Minibinder variants against an Actinomycetes DUF4194 domain-containing protein

Target sequence: MNPDERAVATSAIRLMQGVVYQESDAWEDLLRHRGAVRDHFAVIGLDVVIDDDEGYAYLRTTEPQDGDEPLPRVIRRRALTYADSLVLVLLRKRMVEFESAGDQGQLVLTQDEIIEMIRLFLAHSTDEARVLKQVDTSINRLVSMGFLRQLRGRRDTWEVRRILKAYVDGQTLSDFSAKLAEYADGGADDE

Starting binder sequence: GIVQKTKTPEQLENALFFAAAIEQLLRNGFVIIYEDKDGKKLEIKSATATFNKKGQVIIRFRVEN

Modelled complex:
């Protein structure tokens, strides 16, 4: 196997293993050989998504066109509980706030900070106690999915990984304002 | 559907953000399972935020077994 063939193979393998970040030793080879890597995955129904600005690349299932029979899925659909999805969304909202404050560094949260985000969102909800009971389990699942990383040498402290932006690309305040105005104008009744 | 109400005006924007983010997770291939108070597991198929007649924000889920 010549060096170029090895670089393409290594890049494909690293994408199968998980997100490739720009800090990874695989990043330059992936970008250099992205055409060949994309051709490889297209055969089996996968898109290679590369975000140069945010510095990550990952695999996504190609959506079939209308009327096409879908291919068997290589990537399993990932299951989240309601509590998992709540934590993910609140983490993404914290990323938006962090970036709006102007700091581009690592977003790091303690477990107590994550719990406080949940309490504030679910204040007066009958779900609060149930979700808080699950928070440790949800954090562990989000680590296994690559959305959180435990900081080395720090108990109960987590980095929020950039890949979260790919899955929750943040609704702007204008989107929320437009939806609010639409609901206020057209249908106060939800039934 | 599943109804989740906010209790303060400050939570209104959070409810809208949450509903939109759930929709994006679903579009990106996640399956989200809500367990109701009886232990029944329901798959969330969509999420919206709306107002009821009392002016409260409600997060509404469409679900399937």
């Amino acid at each position: 196997m010549n060096p170029d063939e090895r670089a393409v193979a290594t890049s494909a393998i690293r994408l199968m293993q998980g997100v490739v970040y720009q800090e990874s030793d695989a990043w330059e080879d992936l970008l250099r050989h992205r055409g060949a890597v994309r051709d490889h995955f297209a055969v089996i129904g996968l898109d290679v998504v590369i975000d140069d600005d945010e510095g990550y690349a990952y695999l996504r299932t190609t959506e079939p066109q209308d009327g096409d029979e879908p291919l068997p899925r290589v990537i399993r659909r990932r299951a989240l509980t309601y509590a998992d999805s709540l934590v993910l969304v609140l983490l993404r909202k914290r990323m938006v706030e962090f970036e709006s404050a102007g700091d581009q560094g690592q977003l790091v949260l303690t477990q107590d900070e994550i719990i406080e985000m949940i309490r504030l969102f679910l204040a007066h909800s009958t779900d609060e106690a149930r979700v808080l009971k699950q928070v440790d389990t949800s954090i562990n699942r989000l680590v296994s999915m690559g959305f959180l990383r435990q900081l080395r040498g720090r108990r109960d402290t987590w980095e929020v990984r950039r890949i979260l932006k790919a899955y929750v690309d943040g609704q702007t305040l204008s989107d929320f304002s437009a939806k609010l105005a639409e609901y206020a104008d057209g249908g106060a009744d939800d039934e | 559907g599943i109804v989740q109400k906010t209790k303060t005006p400050e939570q209104l924007e959070n409810a809208l953000f949450f509903a939109a983010a759930i929709e994006q997770l679903l579009r990106n291939g996640f399956v989200i399972i809500y367990e109701d108070k009886d232990g029944k597991k329901l798959e969330i198929k969509s999420a919206t935020a709306t107002f009821n007649k009392k002016g409260q924000v409600i997060i509404r889920f469409r679900v399937e077994n």

The site on this DUF4194 protein combines an exposed strand, Arg78 to Thr81, with a largely hydrophobic helical surface that includes Tyr82, Val89, Phe121, Tyr167, Phe176, Leu180 and Tyr183. The 65-residue binder lays its helix on that surface and pairs its second strand with the target's. Below, residues numbered 77 or higher are the target's, and all others are the binder's.

All structures and binding effects described here are computed, not measured. Each step mutates the template, the best design up to that point, and is compared with it.

1. E35D with T50S leaves predicted affinity about the same. Residue 35 hydrogen-bonds to target Arg130 through its backbone, so the shorter aspartate keeps the bond. Thr50 only grazes Tyr183, and serine has little contact to lose. The starting design remains the template.

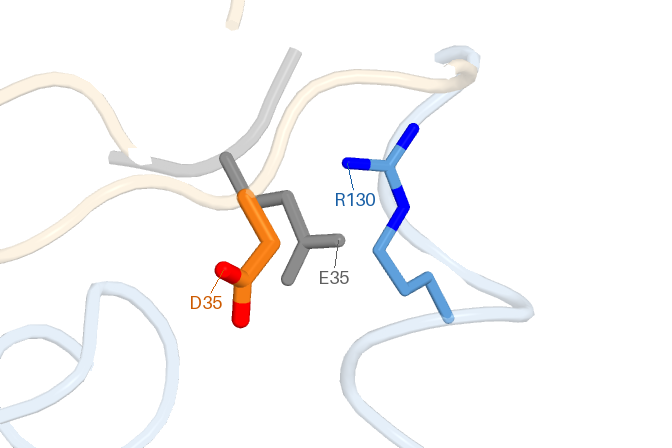
E35D beside target Arg130, with the old side chain in gray, the new one in orange and target residues in blue. The close-ups each come from a single predicted structure, whose polar contacts are dashed; the text follows the consensus of the predictions, so the two can differ.

2. A49P with F51I makes no appreciable difference to the calculation. Pro49 rests on target Phe176 but, lacking an amide hydrogen, cannot donate a backbone hydrogen bond, and Ala49's bond to Tyr183 is gone. Ile51 gives up the phenylalanine's packing on Leu180 and Tyr183. Gains may offset losses, and neither mutation is kept.

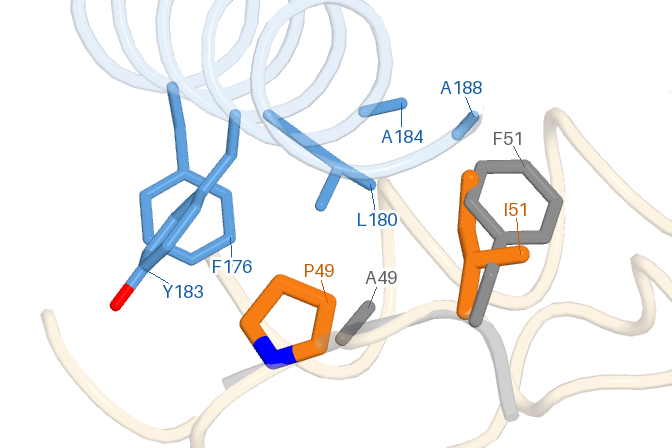
F51I and A49P with target Phe176, Leu180 and Tyr183.

3. N28L with I32Q is strongly disfavored by the calculation. In the template, Asn28 hydrogen-bonds to the backbone of target Tyr167, and Ile32 packs against Leu80 and Ser85. The variant cannot be placed reliably on the target. Leucine's side chain cannot make that bond, and glutamine brings a polar group to a packing position, so either could be responsible.

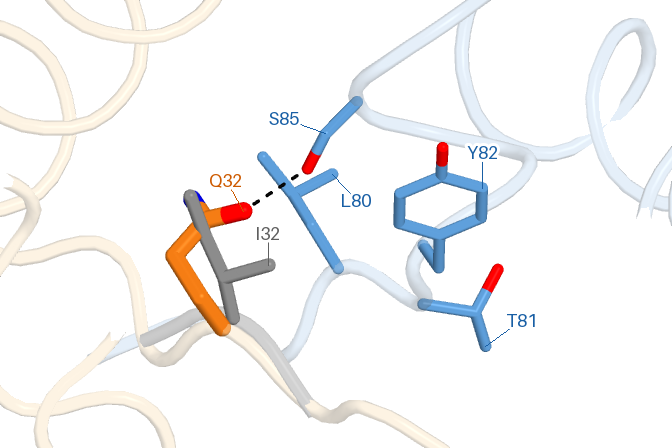
I32Q with target Leu80, Thr81, Tyr82 and Ser85.

4. With L12Y and F61E, predicted affinity falls. Leu12 lies against target Leu180 and Phe61 against Tyr82, whereas neither replacement holds a steady contact. Binder Tyr34 also leaves Tyr82. Lost hydrophobic packing is a plausible cause, though the two mutations cannot be separated.

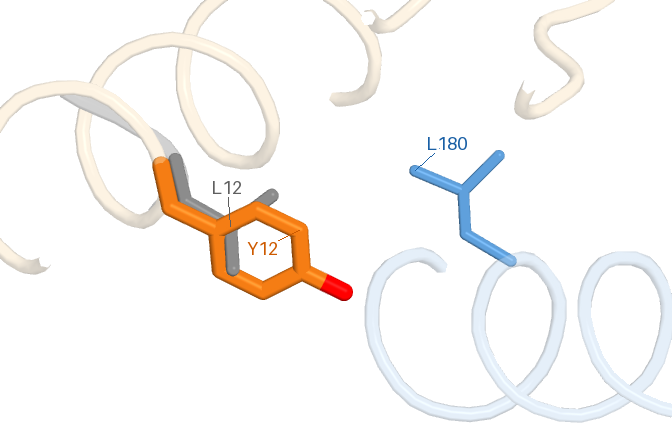
L12Y beside target Leu180.

5. F30H with F51I is predicted to improve binding, and the variant becomes the template. His30 keeps target Tyr167 but loses Arg78, Leu80 and Phe147, while Ile51 keeps Tyr183 and loses Leu180. These local losses do not explain the gain. It may arise elsewhere, as binder Gln4 now packs against Phe121 and hydrogen-bonds to its backbone.

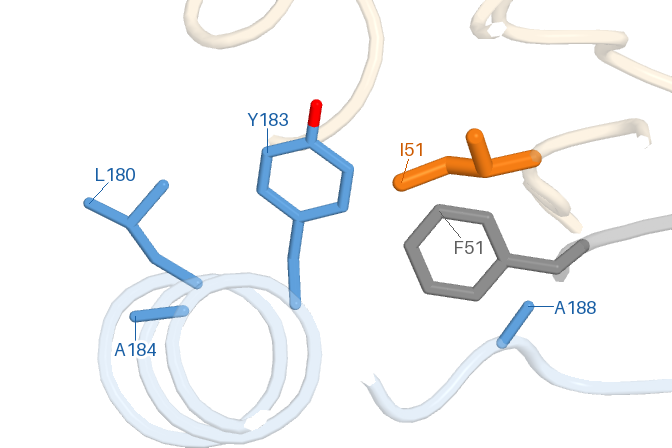
F51I with target Leu180, Tyr183, Ala184 and Ala188.

6. Predicted affinity falls sharply with I2K and I22V. Ile2 only brushes target Asp127, as Ile22 does Ser85, and neither new residue has a lasting contact. Binder Gln4 loses its hold on Phe121. The mutated residues' own contacts hardly account for so large an effect, so the isoleucines may instead support the binder's fold.

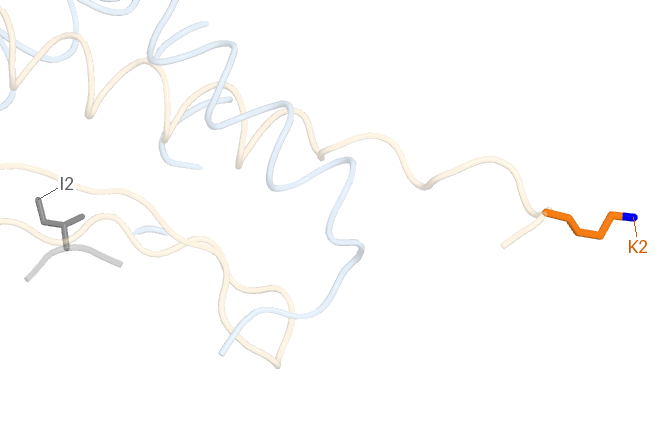
I2K, with the old binder overlaid on the new pose and no target residue near enough to draw.

7. E13L with K37W is predicted to impair binding severely. Leu13 adds target Leu180 to the glutamate's contact with Phe176, while Trp37, like the lysine, scarcely reaches Arg130. Elsewhere, Gln4 loses its hydrogen bond to Phe121 and Leu12 leaves Tyr183. The binder may be settling differently, at a cost that extra hydrophobic surface does not repay.

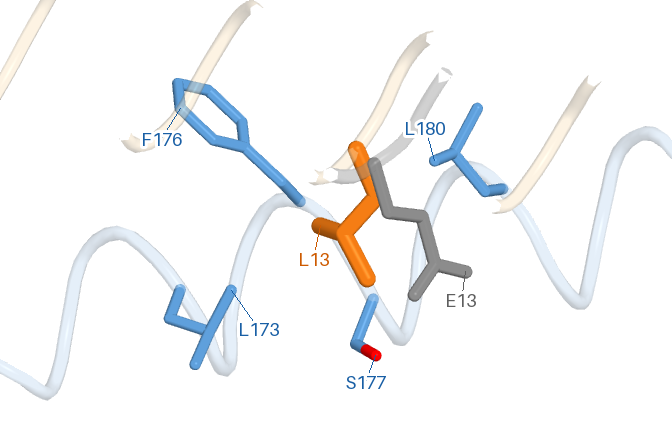
E13L with target Leu173, Phe176, Ser177 and Leu180, the old binder overlaid on the new pose.

8. The modelled interface improves with L12A and A21G, and both are carried forward. Ala12 sits against target Leu180, where Leu12 had met Tyr183. Gly21 retains only a trace of the alanine's packing on Val89 and Val168. Smaller side chains may let the helix seat differently, which would fit Gln11's new packing and hydrogen bond with Phe121.

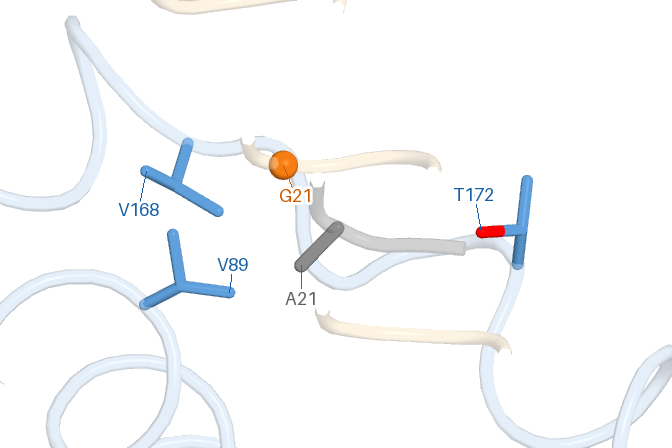
A21G with target Val89, Val168 and Thr172.

9. Q4E with I32D makes the modelled interface deteriorate greatly. Gln4's hydrogen bond to target Tyr82 gives way to a negative charge close to Asp127. Asp32 forms a salt bridge with Arg77 and backbone bonds to the target strand, but drops the isoleucine's packing on Ser85. Charge repulsion and the loss of a strand-favoring hydrophobic residue may both contribute.

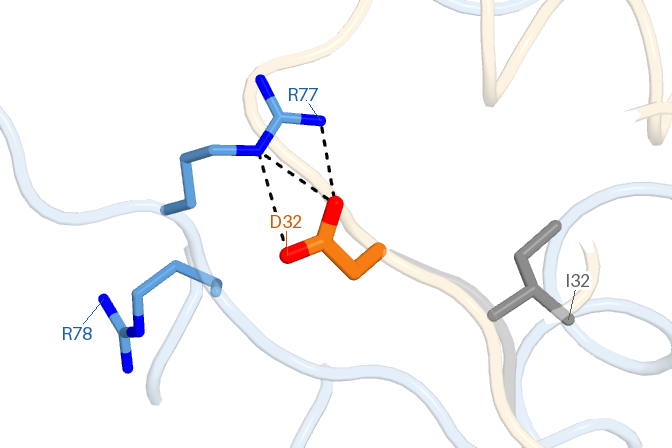
I32D with target Arg77 and Arg78, the old binder overlaid on the new pose.

10. With K7Y and H30F, predicted affinity rises, giving a new template. Residue 7 moves from target His124 to Phe121. The restored Phe30 adds Arg78 and Phe147 to the histidine's contacts with Leu80 and Tyr167, and its nonpolar ring probably suits this largely hydrophobic patch. Binder Lys5 also gains packing on Tyr82 and a salt bridge with Asp127.

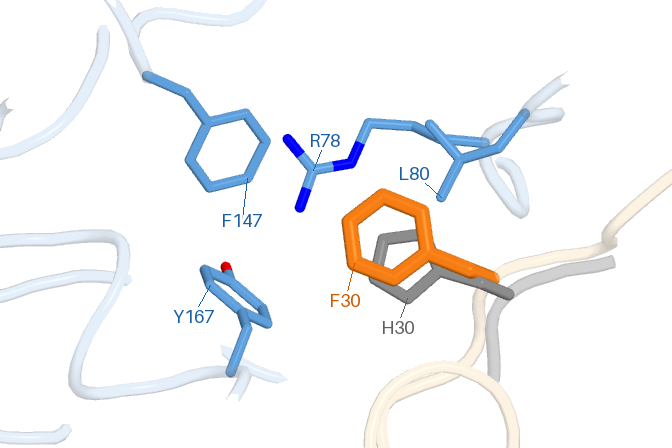
H30F with target Arg78, Leu80, Phe147 and Tyr167.

11. N14D with K53S is neither favored nor disfavored by the calculation, so the template stands. Asp14 keeps the asparagine's packing on target Leu90, Lys93 and Phe121, and exchanges a hydrogen bond to Lys93 for a salt bridge. Ser53 loses a backbone bond to Tyr183. Either polar partner seems acceptable to Lys93.

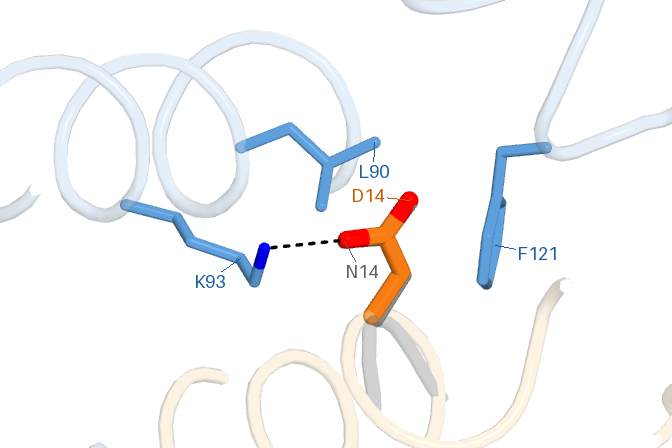
N14D with target Leu90, Lys93 and Phe121.

12. Predicted affinity holds level with V31I and I51V, which are not adopted. Ile31 preserves the packing on target Arg77 and the backbone pairing with Arg78 and Leu80. Val51 keeps Tyr183 and also reaches Leu180. Both swaps retain a branched, hydrophobic side chain suited to a strand, which probably explains the tolerance.

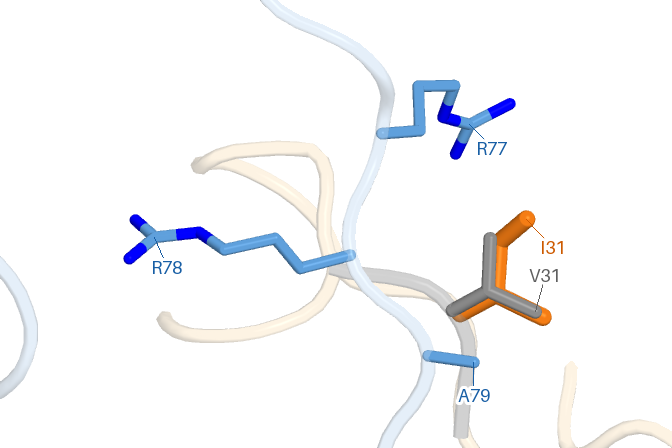
V31I with target Arg77, Arg78 and Ala79.

13. K5D with G55Q has little effect on predicted binding, and the template is unchanged. Asp5 loses the lysine's packing on target Tyr82 and puts a like charge beside Asp127, but hydrogen-bonds to Ser125. Gln55 meets Ala184, where glycine only skimmed Tyr183. Either the lost salt bridge is worth little or the new contacts compensate.

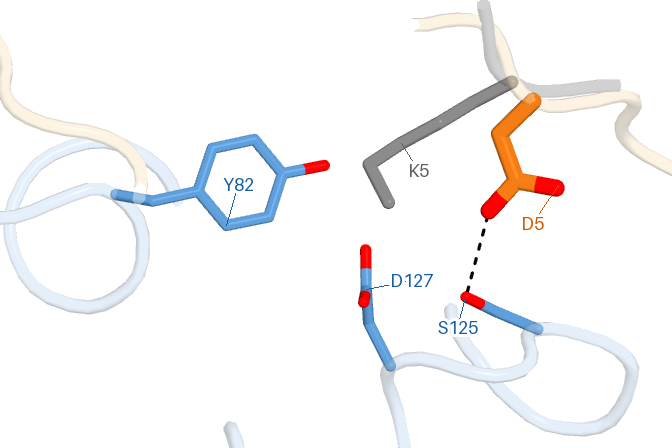
K5D with target Tyr82, Ser125 and Asp127.

14. Y7A with N52V comes out about even in the calculation and is not kept. Ala7 no longer reaches target Phe121, and Val52 loses the backbone bond to Tyr183. Binder Gln11 resumes packing on Phe121, perhaps covering for the missing ring. Tyr7 appears dispensable in this setting.

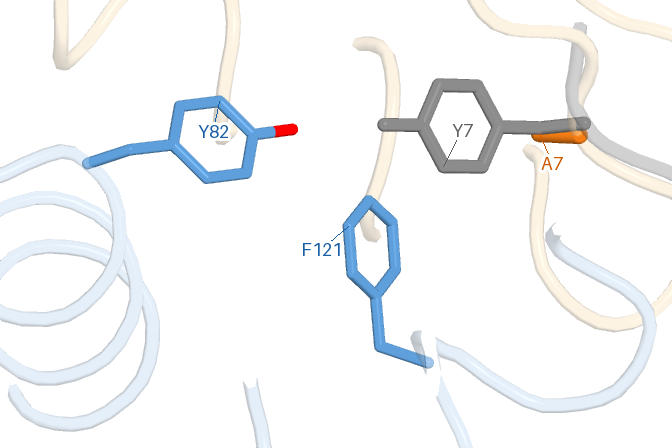
Y7A with target Tyr82 and Phe121.

15. With K5R and E35Q, the modelled interface is about as good as before, and the template stays. Arg5 keeps the salt bridge to target Asp127, but leaves Tyr82 and approaches the positive Arg130. Gln35 retains the backbone bond to Arg130, again suggesting that the side chain here matters little.

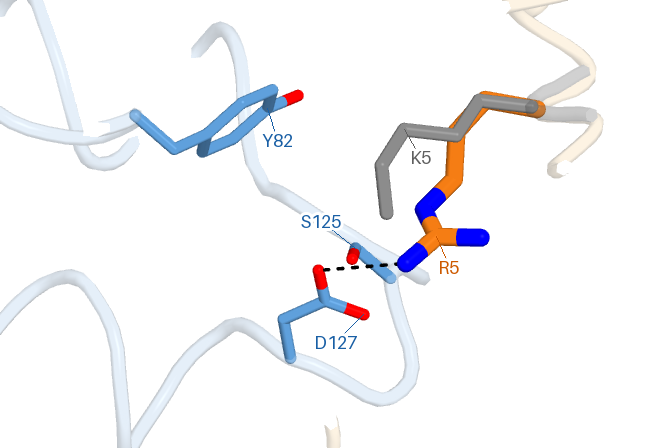
K5R with target Tyr82, Ser125 and Asp127.

16. Q11W with F18L leaves predicted affinity essentially unchanged, and neither is carried forward. Gln11's hydrogen bonds to the target backbone at Leu120, Phe121 and Ala123 are replaced by tryptophan packing on Leu120, Phe121 and His124, plus a bond to His124. Leu18 keeps Leu86, Val89 and Phe121 but loses Tyr82. The new packing may balance these losses.

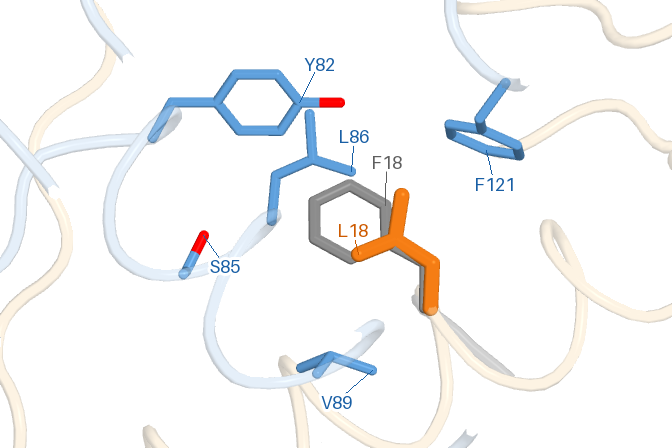
F18L with target Tyr82, Leu86, Val89 and Phe121.

17. L16F with I32Y is heavily disfavored by the calculation. Phe16 keeps target Phe176 but trades Leu180 for Thr172. Tyr32 keeps Ser85 but shifts from Leu80 to Thr81 and Tyr82. Gln11 also loses its bonds to Leu120 and Ala123, suggesting that one or both bulky rings displace the binder.

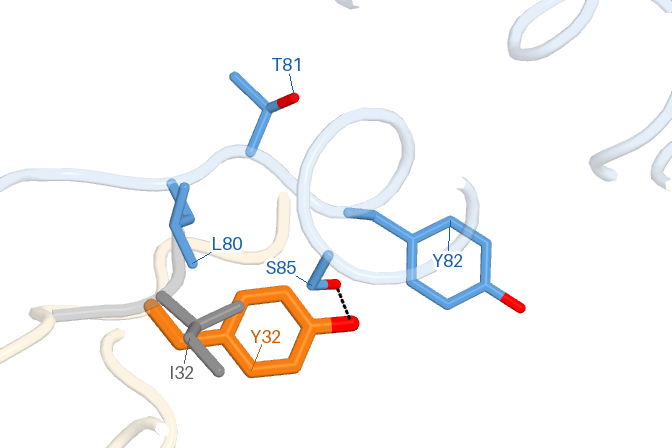
I32Y with target Leu80, Thr81, Tyr82 and Ser85.

The best design is the template from step 10, with far higher predicted affinity than the start and a confidently modelled interface. It carries K7Y, L12A, A21G and F51I.

Final sequence: GIVQKTYTPEQAENALFFAAGIEQLLRNGFVIIYEDKDGKKLEIKSATATINKKGQVIIRFRVEN

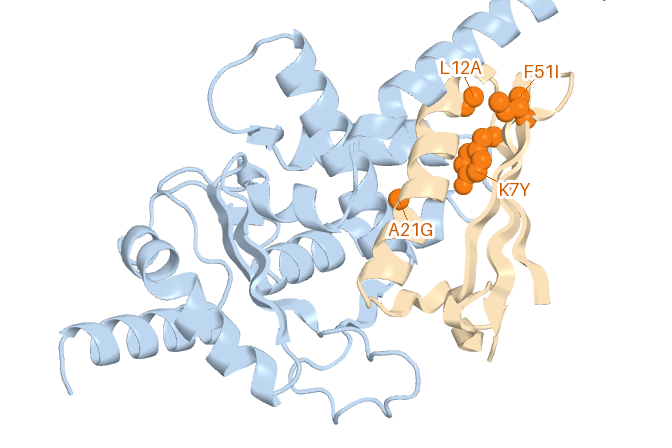
The final complex, with the target in pale blue, the binder in pale orange and side chains that differ from the start as orange spheres.

The predictions favor a binder that pairs the backbone of residues 31 and 33 with target Arg78, Leu80 and Tyr82. Valine or isoleucine serves at 31, and the best design flanks it with Phe30, against Phe147 and Tyr167, and Ile32, against Leu80 and Ser85.

Along the helix, the favored design presents hydrophobic Leu16, Phe17, Phe18 and Leu25 to the surface around Val89, Phe121, Val168 and Phe176, although 17 and 25 are never varied. Small residues at 12 and 21 are favored as a pair. Asparagine or aspartate at 14 meets Lys93, while Gln11, Gln24 and Asn28 bond to the target backbone. A hydrophobic residue at 51 covers Tyr183, and positions 5, 7, 11 and 35 accept varied chemistry.

The clearest thing to avoid is a polar, charged or bulky aromatic replacement for Ile32, since every such variant is strongly disfavored, though each carries a second mutation. The predictions also argue against the pairs I2K with I22V, E13L with K37W, and L12Y with F61E.